Scientist: The target is exodeoxyribonuclease VIII from Salmonella enterica: MDTEKTKSLDTGTAFHCRVLEPEEFSKRFIIAPEFNRRTSAGKEEEKTFLEECARTGITVLTAEEGRKIEFMYQSVMALTECIAGEVDQ

The starting antibody Fv, numbered sequentially along each chain, is: VH: QVQLVQSGAEVKKPGASVKVSCKASGYNSLEAYIHWVRQAPGQGLEWMGRIFIAIGTTKYAPRLQDRVTMTRDTSTSTVYMELSSLRSEDTAVYYCARGDRYGLDYWGQGTTVTVSS VL: DVVMTQSPLSLPVTLGQPASISCKSSQSLLRDKDKNALNWFQQRPGQSPRRLIYEASNRASGVPDRFSGSGSGTDFTLKISRVEAEDVGVYYCMQSLETPLTFGQGTRLEIK

Here is the predicted structure of the unmutated complex.
């Protein structure tokens, strides 16, 4: 029912986990490959991937979500390096 | 940058098995699916199957499904392809290749397997 | 299985001249109005295959613009506008519509 809210909360939770607890991120989350849903080969790949993830209980992030999380992570790390450089004597 | 580095050449007798490795390195290597494609001497390319490294699910070419097994080791980002009951016609270069949503985008260097009596 | 048929199988070309390779599939590879599940690869002597073209017409990263792909449905063409010595090798089309993935027989390009 509330799919967009649930997805948004999972993304925020995944980002915070990625930054604060990177070892826990790899245990709780998996980033899906991009599937070609226009082909039978790609549909089969998506089906088998999601079935296995459901069986193991790991939280699936789409490829787009994974790229967004990585971009935000790298942006935070770049800002941190800039601040550290300013105080470096 | 994705790199696929394969194990070295093999010489086998008919009826034996061979196990070829393919180590995926680079960012997000565990989120890749790896295909295996072989090329007999002077011949074209034959798709053998694929495996997702992170979750280990497989799909095999129907012609080979009784003899091929693909496995992975997530701790080393390595895929293994094992072909059993080898015959002389299995002599080929065996490639691993990374799949993307369109096809096969990066290829390993190849592993020569020679089956001779 | 989708059968992929290339022509010609041997293609001698004079340096600097154009080359054209045909690939035909036994089934339409078209999905949506302009998405075709077709790839082209180049295999130089002694090397692994390298992707040139994906989705029939998109050049892969680092591929020179003298390579172009065209076609839709069941008929596809790879063109090299001006053949260079480094273009010697075998060219393969491959369909990625359904498993098993299948390749054309290959076209051997040689400088005459």
């Amino acid at each position: 029912m509330d799919t967009e809210k649930t997805k948004s909360l999972d993304t925020g939770t995944a980002f915070h986990c990625r930054v604060l607890e990177p070892e826990e991120f790899s245990k709780r989350f998996i980033i899906a490959p991009e599937f070609n849903r226009r082909t039978s080969a790609g549909k089969e790949e998506e089906k088998t991937f999601l079935e296995e993830c459901a069986r193991t209980g790991i939280t699936v992030l789409t490829a787009e979500e994974g790229r967004k999380i990585e971009f935000m992570y790298q942006s935070v790390m770049a800002l941190t390096e800039c601040i550290a450089g300013e105080v470096d004597q | 940058q994705v790199q696929l580095v394969q194990s070295g050449a093999e010489v086998k007798k008919p009826g034996a098995s061979v196990k070829v490795s393919c180590k995926a390195s680079g960012y997000n290597s565990l989120e890749a699916y790896i295909h295996w494609v072989r090329q007999a001497p002077g011949q074209g390319l034959e798709w053998m199957g694929r495996i997702f490294i992170a979750i280990g699910t497989t799909k095999y070419a129907p012609r080979l499904q009784d003899r091929v097994t693909m496995t992975r080791d997530t701790s080393t980002s390595t895929v293994y392809m094992e072909l059993s009951s080898l015959r002389s016609e299995d002599t080929a270069v065996y490639y691993c290749a990374r799949g993307d949503r369109y096809g096969l985008d990066y290829w390993g260097q190849g592993t020569t397997v020679t089956v001779s009596s | 299985d989708v059968v992929m048929t290339q022509s010609p199988l041997s293609l001698p070309v004079t340096l600097g001249q154009p080359a054209s390779i045909s690939c035909k599939s036994s089934q339409s590879l078209l999905r949506d109005k302009d998405k075709n599940a077709l790839n082209w690869f180049q295999q130089r002597p002694g090397q692994s295959p390298r992707r040139l073209i994906y989705e029939a017409s998109n050049r892969a990263s680092g591929v020179p613009d003298r390579f172009s792909g065209s076609g839709s449905g069941t008929d596809f063409t790879l063109k090299i506008s001006r053949v260079e010595a480094e273009d010697v090798g075998v060219y393969y089309c491959m369909q990625s519509l359904e498993t098993p993935l299948t390749f054309g027989q290959g076209t051997r390009l040689e400088i005459k």

All structures and outcomes here are computed from models of the complex, not measured.

What does heavy-chain R50Y+R101G do?

Colleague: Heavy-chain R50 forms a salt bridge with target E45, while R101 forms one with target E34 and has a backbone hydrogen bond to N36. The candidate scores below the start, our reference. No reliable pose emerges, but glycine plausibly leaves a gap beside target E34.

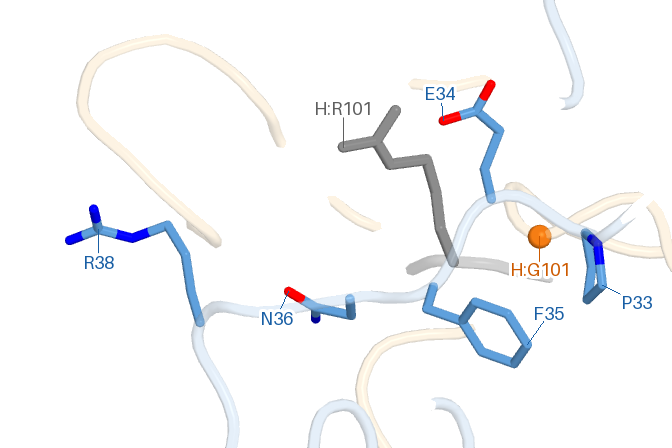
Heavy-chain R101G, with the old residue gray, the new one orange, and target residues including E34 and N36 blue. Only one of the repeated predictions is pictured each time, with dashes for its possible hydrogen bonds; the discussion ignores those that don't recur across predictions.

Scientist: And heavy-chain Y27F+R101K?

Colleague: Y27 has no lasting contact, and R101 meets target E34 and N36. Predicted binding is weaker. Lysine keeps the charge, but the pose is uncertain and neither swap can be singled out.

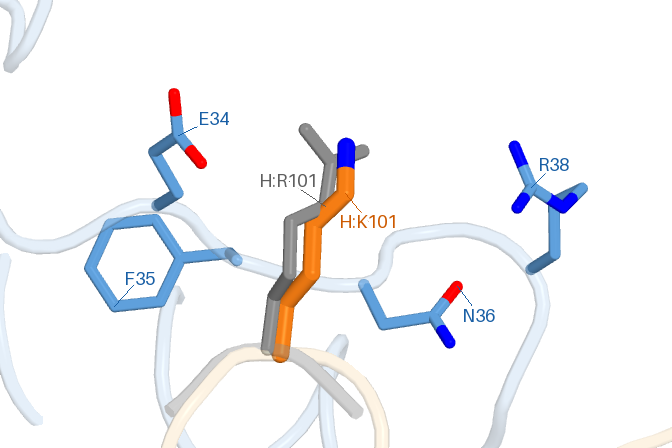
Heavy-chain R101K beside target E34, F35, N36 and R38.

Scientist: What about heavy-chain F52K+R101N?

Colleague: F52 rests against target P33 and F49, while R101 pairs with target E34. Predicted affinity decreases. The new contacts are unclear, though putting charge against a hydrophobic patch and removing a salt bridge could both cost something.

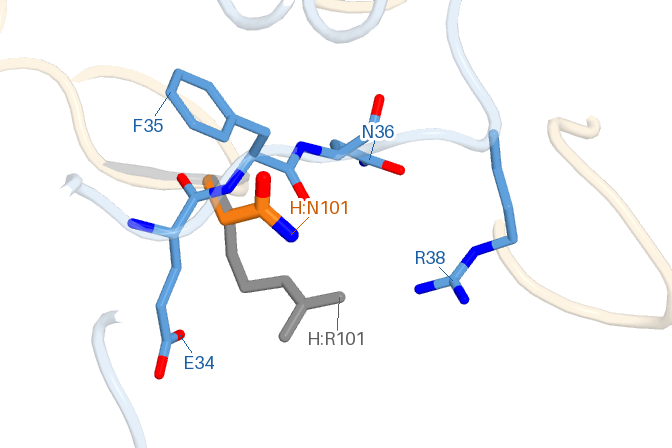
Heavy-chain R101N overlaid on the reference pose, near target E34 and N36.

Scientist: Heavy-chain T57N + light-chain L97S?

Colleague: T57 touches target T48 and E52. L97 lies against target T39, its backbone hydrogen-bonded to S40 and A41. This candidate is predicted to bind more weakly. Its placement is unsettled, but serine may lack the bulk to seat that light-chain loop.

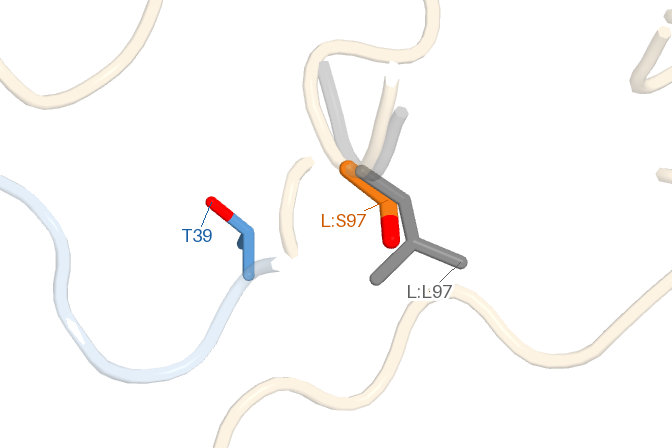
Light-chain L97S overlaid on the reference pose, near target T39.

Scientist: How does heavy-chain T57D fare alone, given that threonine touches target T48 and E52?

Colleague: It is predicted to be damaging. There is no dependable pose, so repulsion between the aspartate and target E52 is only an inference.

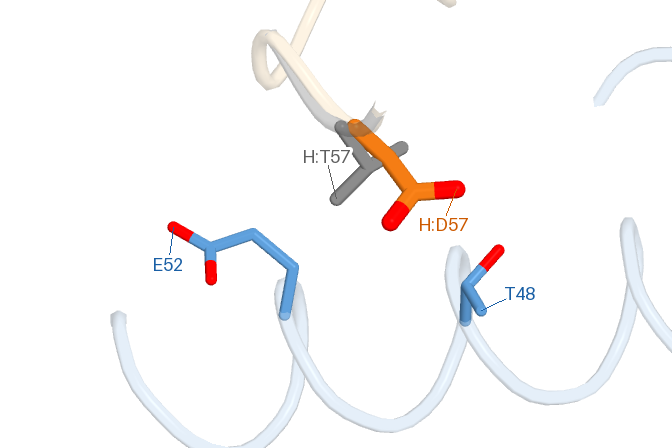
Heavy-chain T57D overlaid on the reference pose, near target T48 and E52.

Scientist: What happens with light-chain K35L?

Colleague: K35 sits against target R38. The swap is predicted to be advantageous, and this becomes the reference. Leucine still touches R38, and light-chain D34 gains a salt bridge to it as light-chain R31 draws away. Removing a positive charge beside the target arginine probably eases repulsion.

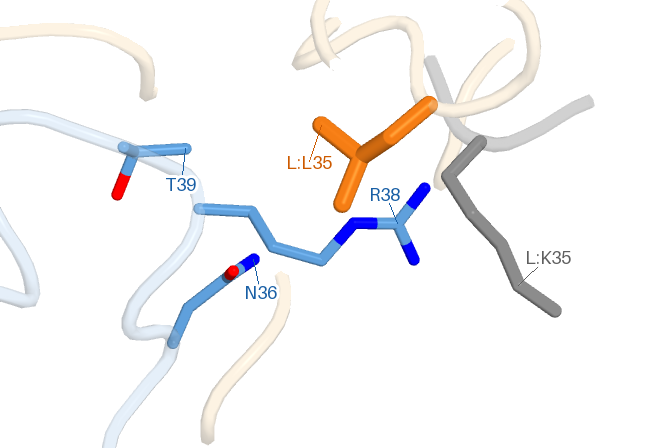
Light-chain K35L beside target N36, R38 and T39.

Scientist: And heavy-chain Y33H + light-chain L97F?

Colleague: Y33 contacts target P33 and E45 and hydrogen-bonds to the E45 backbone. L97 holds target T39 through A41. Predicted binding is far weaker, with no trustworthy pose. Histidine may fall short of tyrosine's hydrogen bond, or phenylalanine may crowd the backbone pairing.

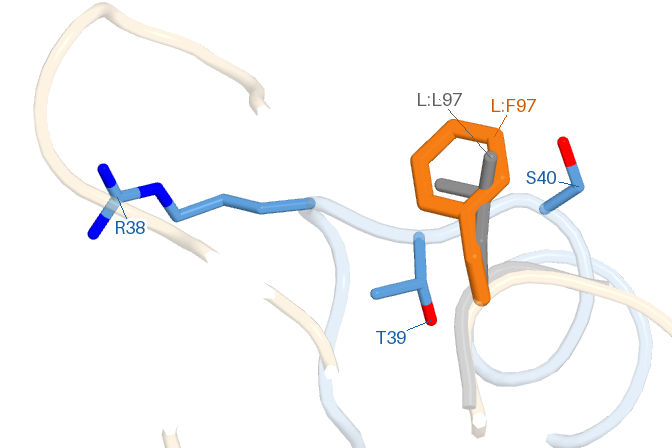
Light-chain L97F beside target R38, T39 and S40.

Scientist: Heavy-chain T57Q + light-chain A37N?

Colleague: T57 meets target T48 and E52, while A37 only grazes target T39. The candidate scores far below the reference. Both side chains grow, so crowding is possible, but the model is too uncertain to show it.

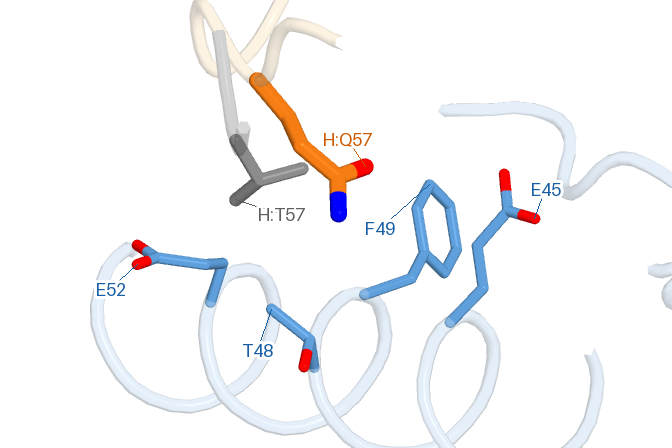
Heavy-chain T57Q beside target E45, T48, F49 and E52.

Scientist: What does heavy-chain R101H do?

Colleague: R101 touches target E34 and keeps its backbone hydrogen bond to target N36. Predicted affinity decreases sharply. Histidine cannot be placed reliably, but being shorter and mostly neutral, it probably suits the acidic neighbor poorly.

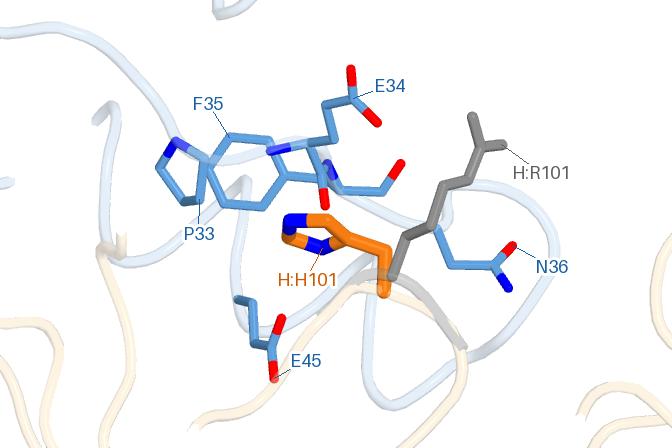
Heavy-chain R101H overlaid on the reference pose, near target E34, F35 and N36.

Scientist: And light-chain R31Y+A60S?

Colleague: R31 brushes target R38, and A60 has no persistent contact. Predicted binding is weaker. The tyrosine touches target N36, R38 and T39 and hydrogen-bonds to N36, while the serine stays unengaged. However, heavy-chain R101 loses its hydrogen bond to N36, and light-chain D34 and L35 lose hold of R38. The ring may displace better interactions than it adds.

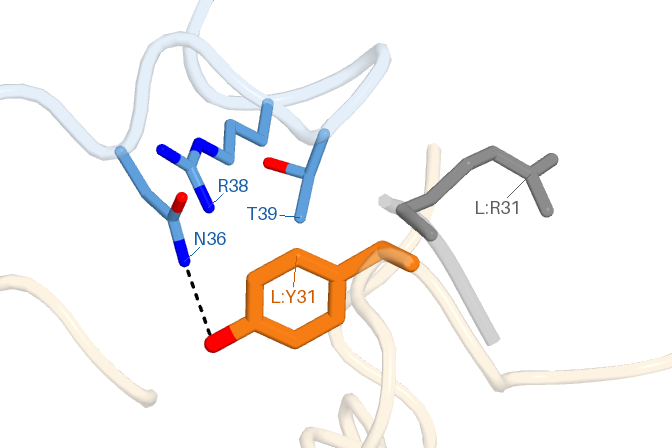
Light-chain R31Y beside target N36, R38 and T39.

Scientist: What about heavy-chain R50Y+R101K?

Colleague: R50 now forms salt bridges with target E44 and E45, and R101 meets target E34 and N36. This candidate is predicted to bind more tightly and becomes the reference. Y50 rests on target E45, K101 lies against target N36 with the backbone hydrogen bond intact, and heavy-chain Y33 gains contact with target F35. Packing may compensate for the lost salt bridges. Each swap appeared in a lower-scoring candidate, so the accompanying residues seem to matter.

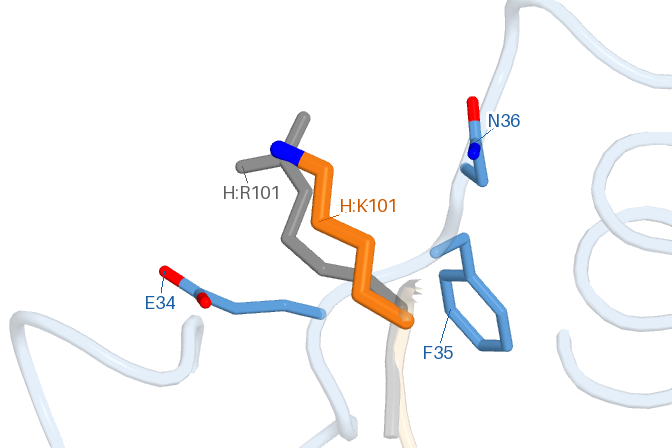
Heavy-chain R101K beside target E34, F35 and N36.

Scientist: Heavy-chain Y50R+F52E?

Colleague: Y50 touches target E45, and F52 covers target P33 and F49. The pair is predicted to be severely damaging, and no clear pose results. As with lysine earlier, a charge at heavy-chain 52 probably mismatches the hydrophobic patch, though neither candidate isolates it.

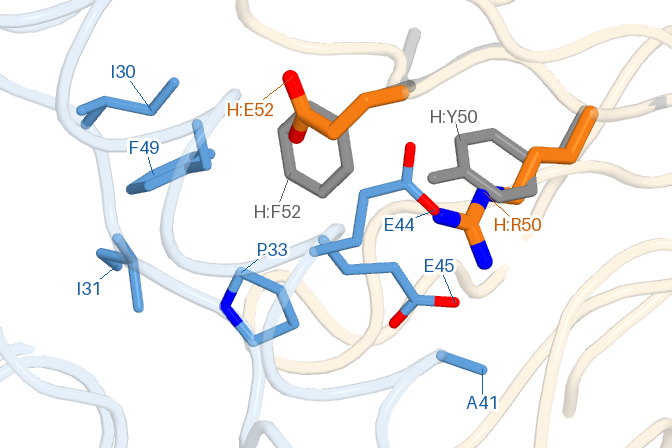
Heavy-chain Y50R+F52E overlaid on the reference pose, near target P33, E44, E45 and F49.

Scientist: How does heavy-chain I55F + light-chain R31T fare?

Colleague: I55 contacts target F49 and E52, while R31 skims target R38. Predicted affinity increases, making this the reference. F55 keeps isoleucine's contacts and adds target I30 and C53, and T31 settles against target R38. Heavy-chain Y27 now touches target I31 and hydrogen-bonds to the backbone of G66 and R67. Meanwhile heavy-chain T57 leaves target E52, and light-chain D34 and L35 leave target R38. Fuller hydrophobic packing, less positive charge near R38, or both could explain the gain.

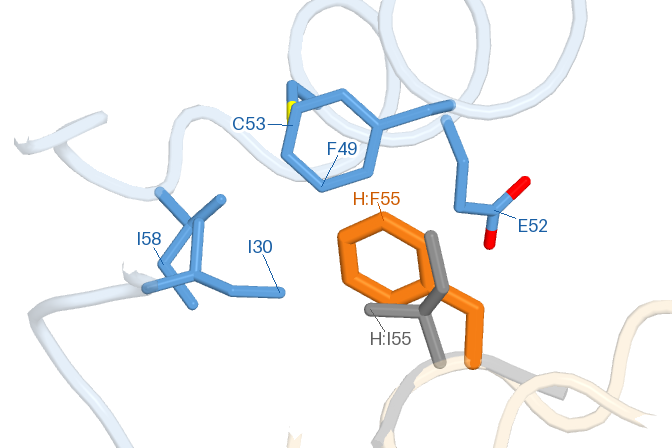
Heavy-chain I55F beside target I30, F49, E52 and C53.

Scientist: And heavy-chain Y27H+Y33M?

Colleague: Besides those hydrogen bonds, Y27 touches target I31, R67 and E70. Y33 spans target P33, F35 and E45. The candidate is predicted to bind far more weakly. Histidine makes no stable contact, methionine keeps only its packing against E45, and heavy-chain E31 loses a hydrogen bond to the target I31 backbone. The tyrosines likely offer a combination of ring and hydroxyl that these replacements lack.

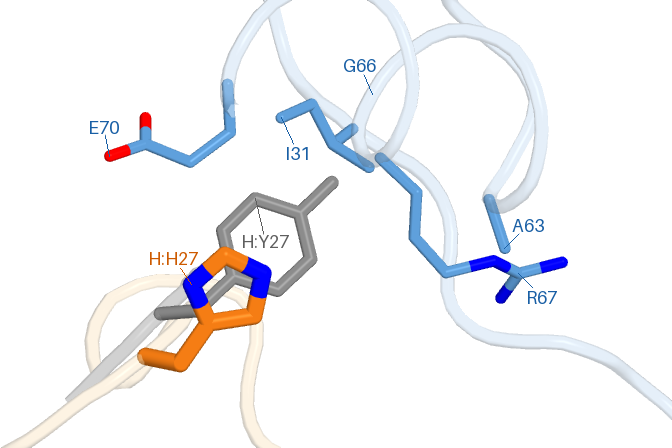
Heavy-chain Y27H beside target I31, G66, R67 and E70.

Scientist: What about heavy-chain E31N+K101R?

Colleague: E31 touches target I30 and I31 and bonds to the I31 backbone. K101 lies along target E34, F35 and N36. This scores below the reference. N31 keeps the hydrogen bond but packs only against target I30, and R101 touches target E34 with a backbone hydrogen bond to N36. Heavy-chain N28 gains contact with target I31, while heavy-chain Y27 loses that contact and its bond to target R67. A loosened grip by this loop may be the cost.

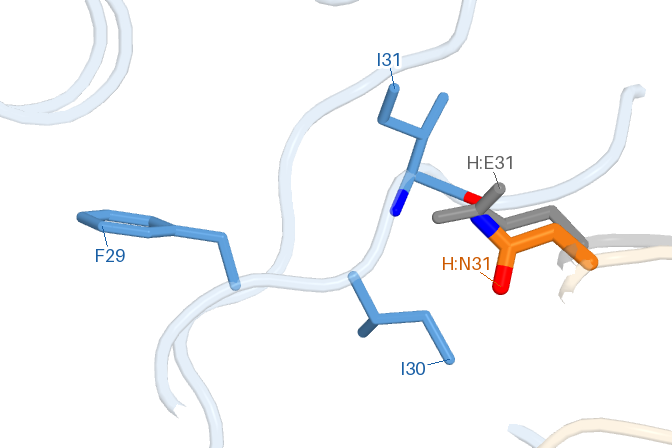
Heavy-chain E31N beside target F29, I30 and I31.

Scientist: Which candidate is best overall?

Colleague: The one carrying heavy-chain R50Y+I55F+R101K and light-chain R31T+K35L. It has a confidently modelled interface and scores far above the start: VH: QVQLVQSGAEVKKPGASVKVSCKASGYNSLEAYIHWVRQAPGQGLEWMGYIFIAFGTTKYAPRLQDRVTMTRDTSTSTVYMELSSLRSEDTAVYYCARGDKYGLDYWGQGTTVTVSS VL: DVVMTQSPLSLPVTLGQPASISCKSSQSLLTDKDLNALNWFQQRPGQSPRRLIYEASNRASGVPDRFSGSGSGTDFTLKISRVEAEDVGVYYCMQSLETPLTFGQGTRLEIK

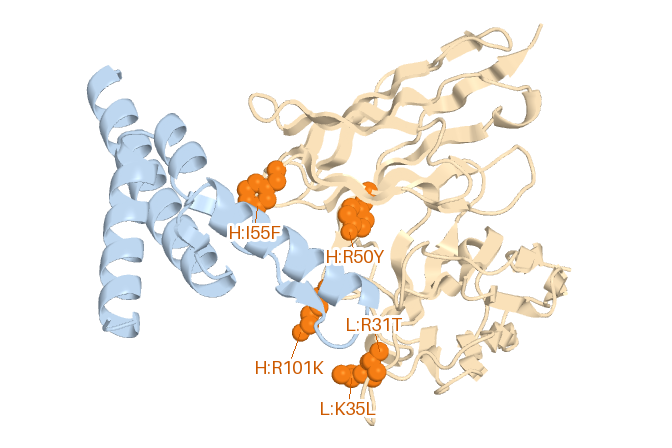
The final complex, with the target pale blue, the binder pale orange, and side chains that differ from the start as orange spheres.

Scientist: So what does this target want from a binder?

Colleague: On the heavy chain, the predictions favor aromatics: F52 and F55 on the hydrophobic patch around target I30 and F49, Y50 against target E45, and Y27 and Y33 for packing and hydrogen bonds to the target backbone. They also favor E31 at target I31, K59 paired with target E44, and a long, positive side chain at 101 along target E34 to N36.

On the light chain, they favor L97 with its backbone paired to target S40 and A41, and D32 bridging to target R38, with uncharged T31 and L35 nearby.

They disfavor short or neutral residues at heavy-chain 101 and aspartate at heavy-chain 57. Less certainly, since these swaps come in pairs, they disfavor charge at heavy-chain 52, amides at heavy-chain 57, replacing heavy-chain Y27, Y33 or light-chain L97, and a bulky ring at light-chain 31.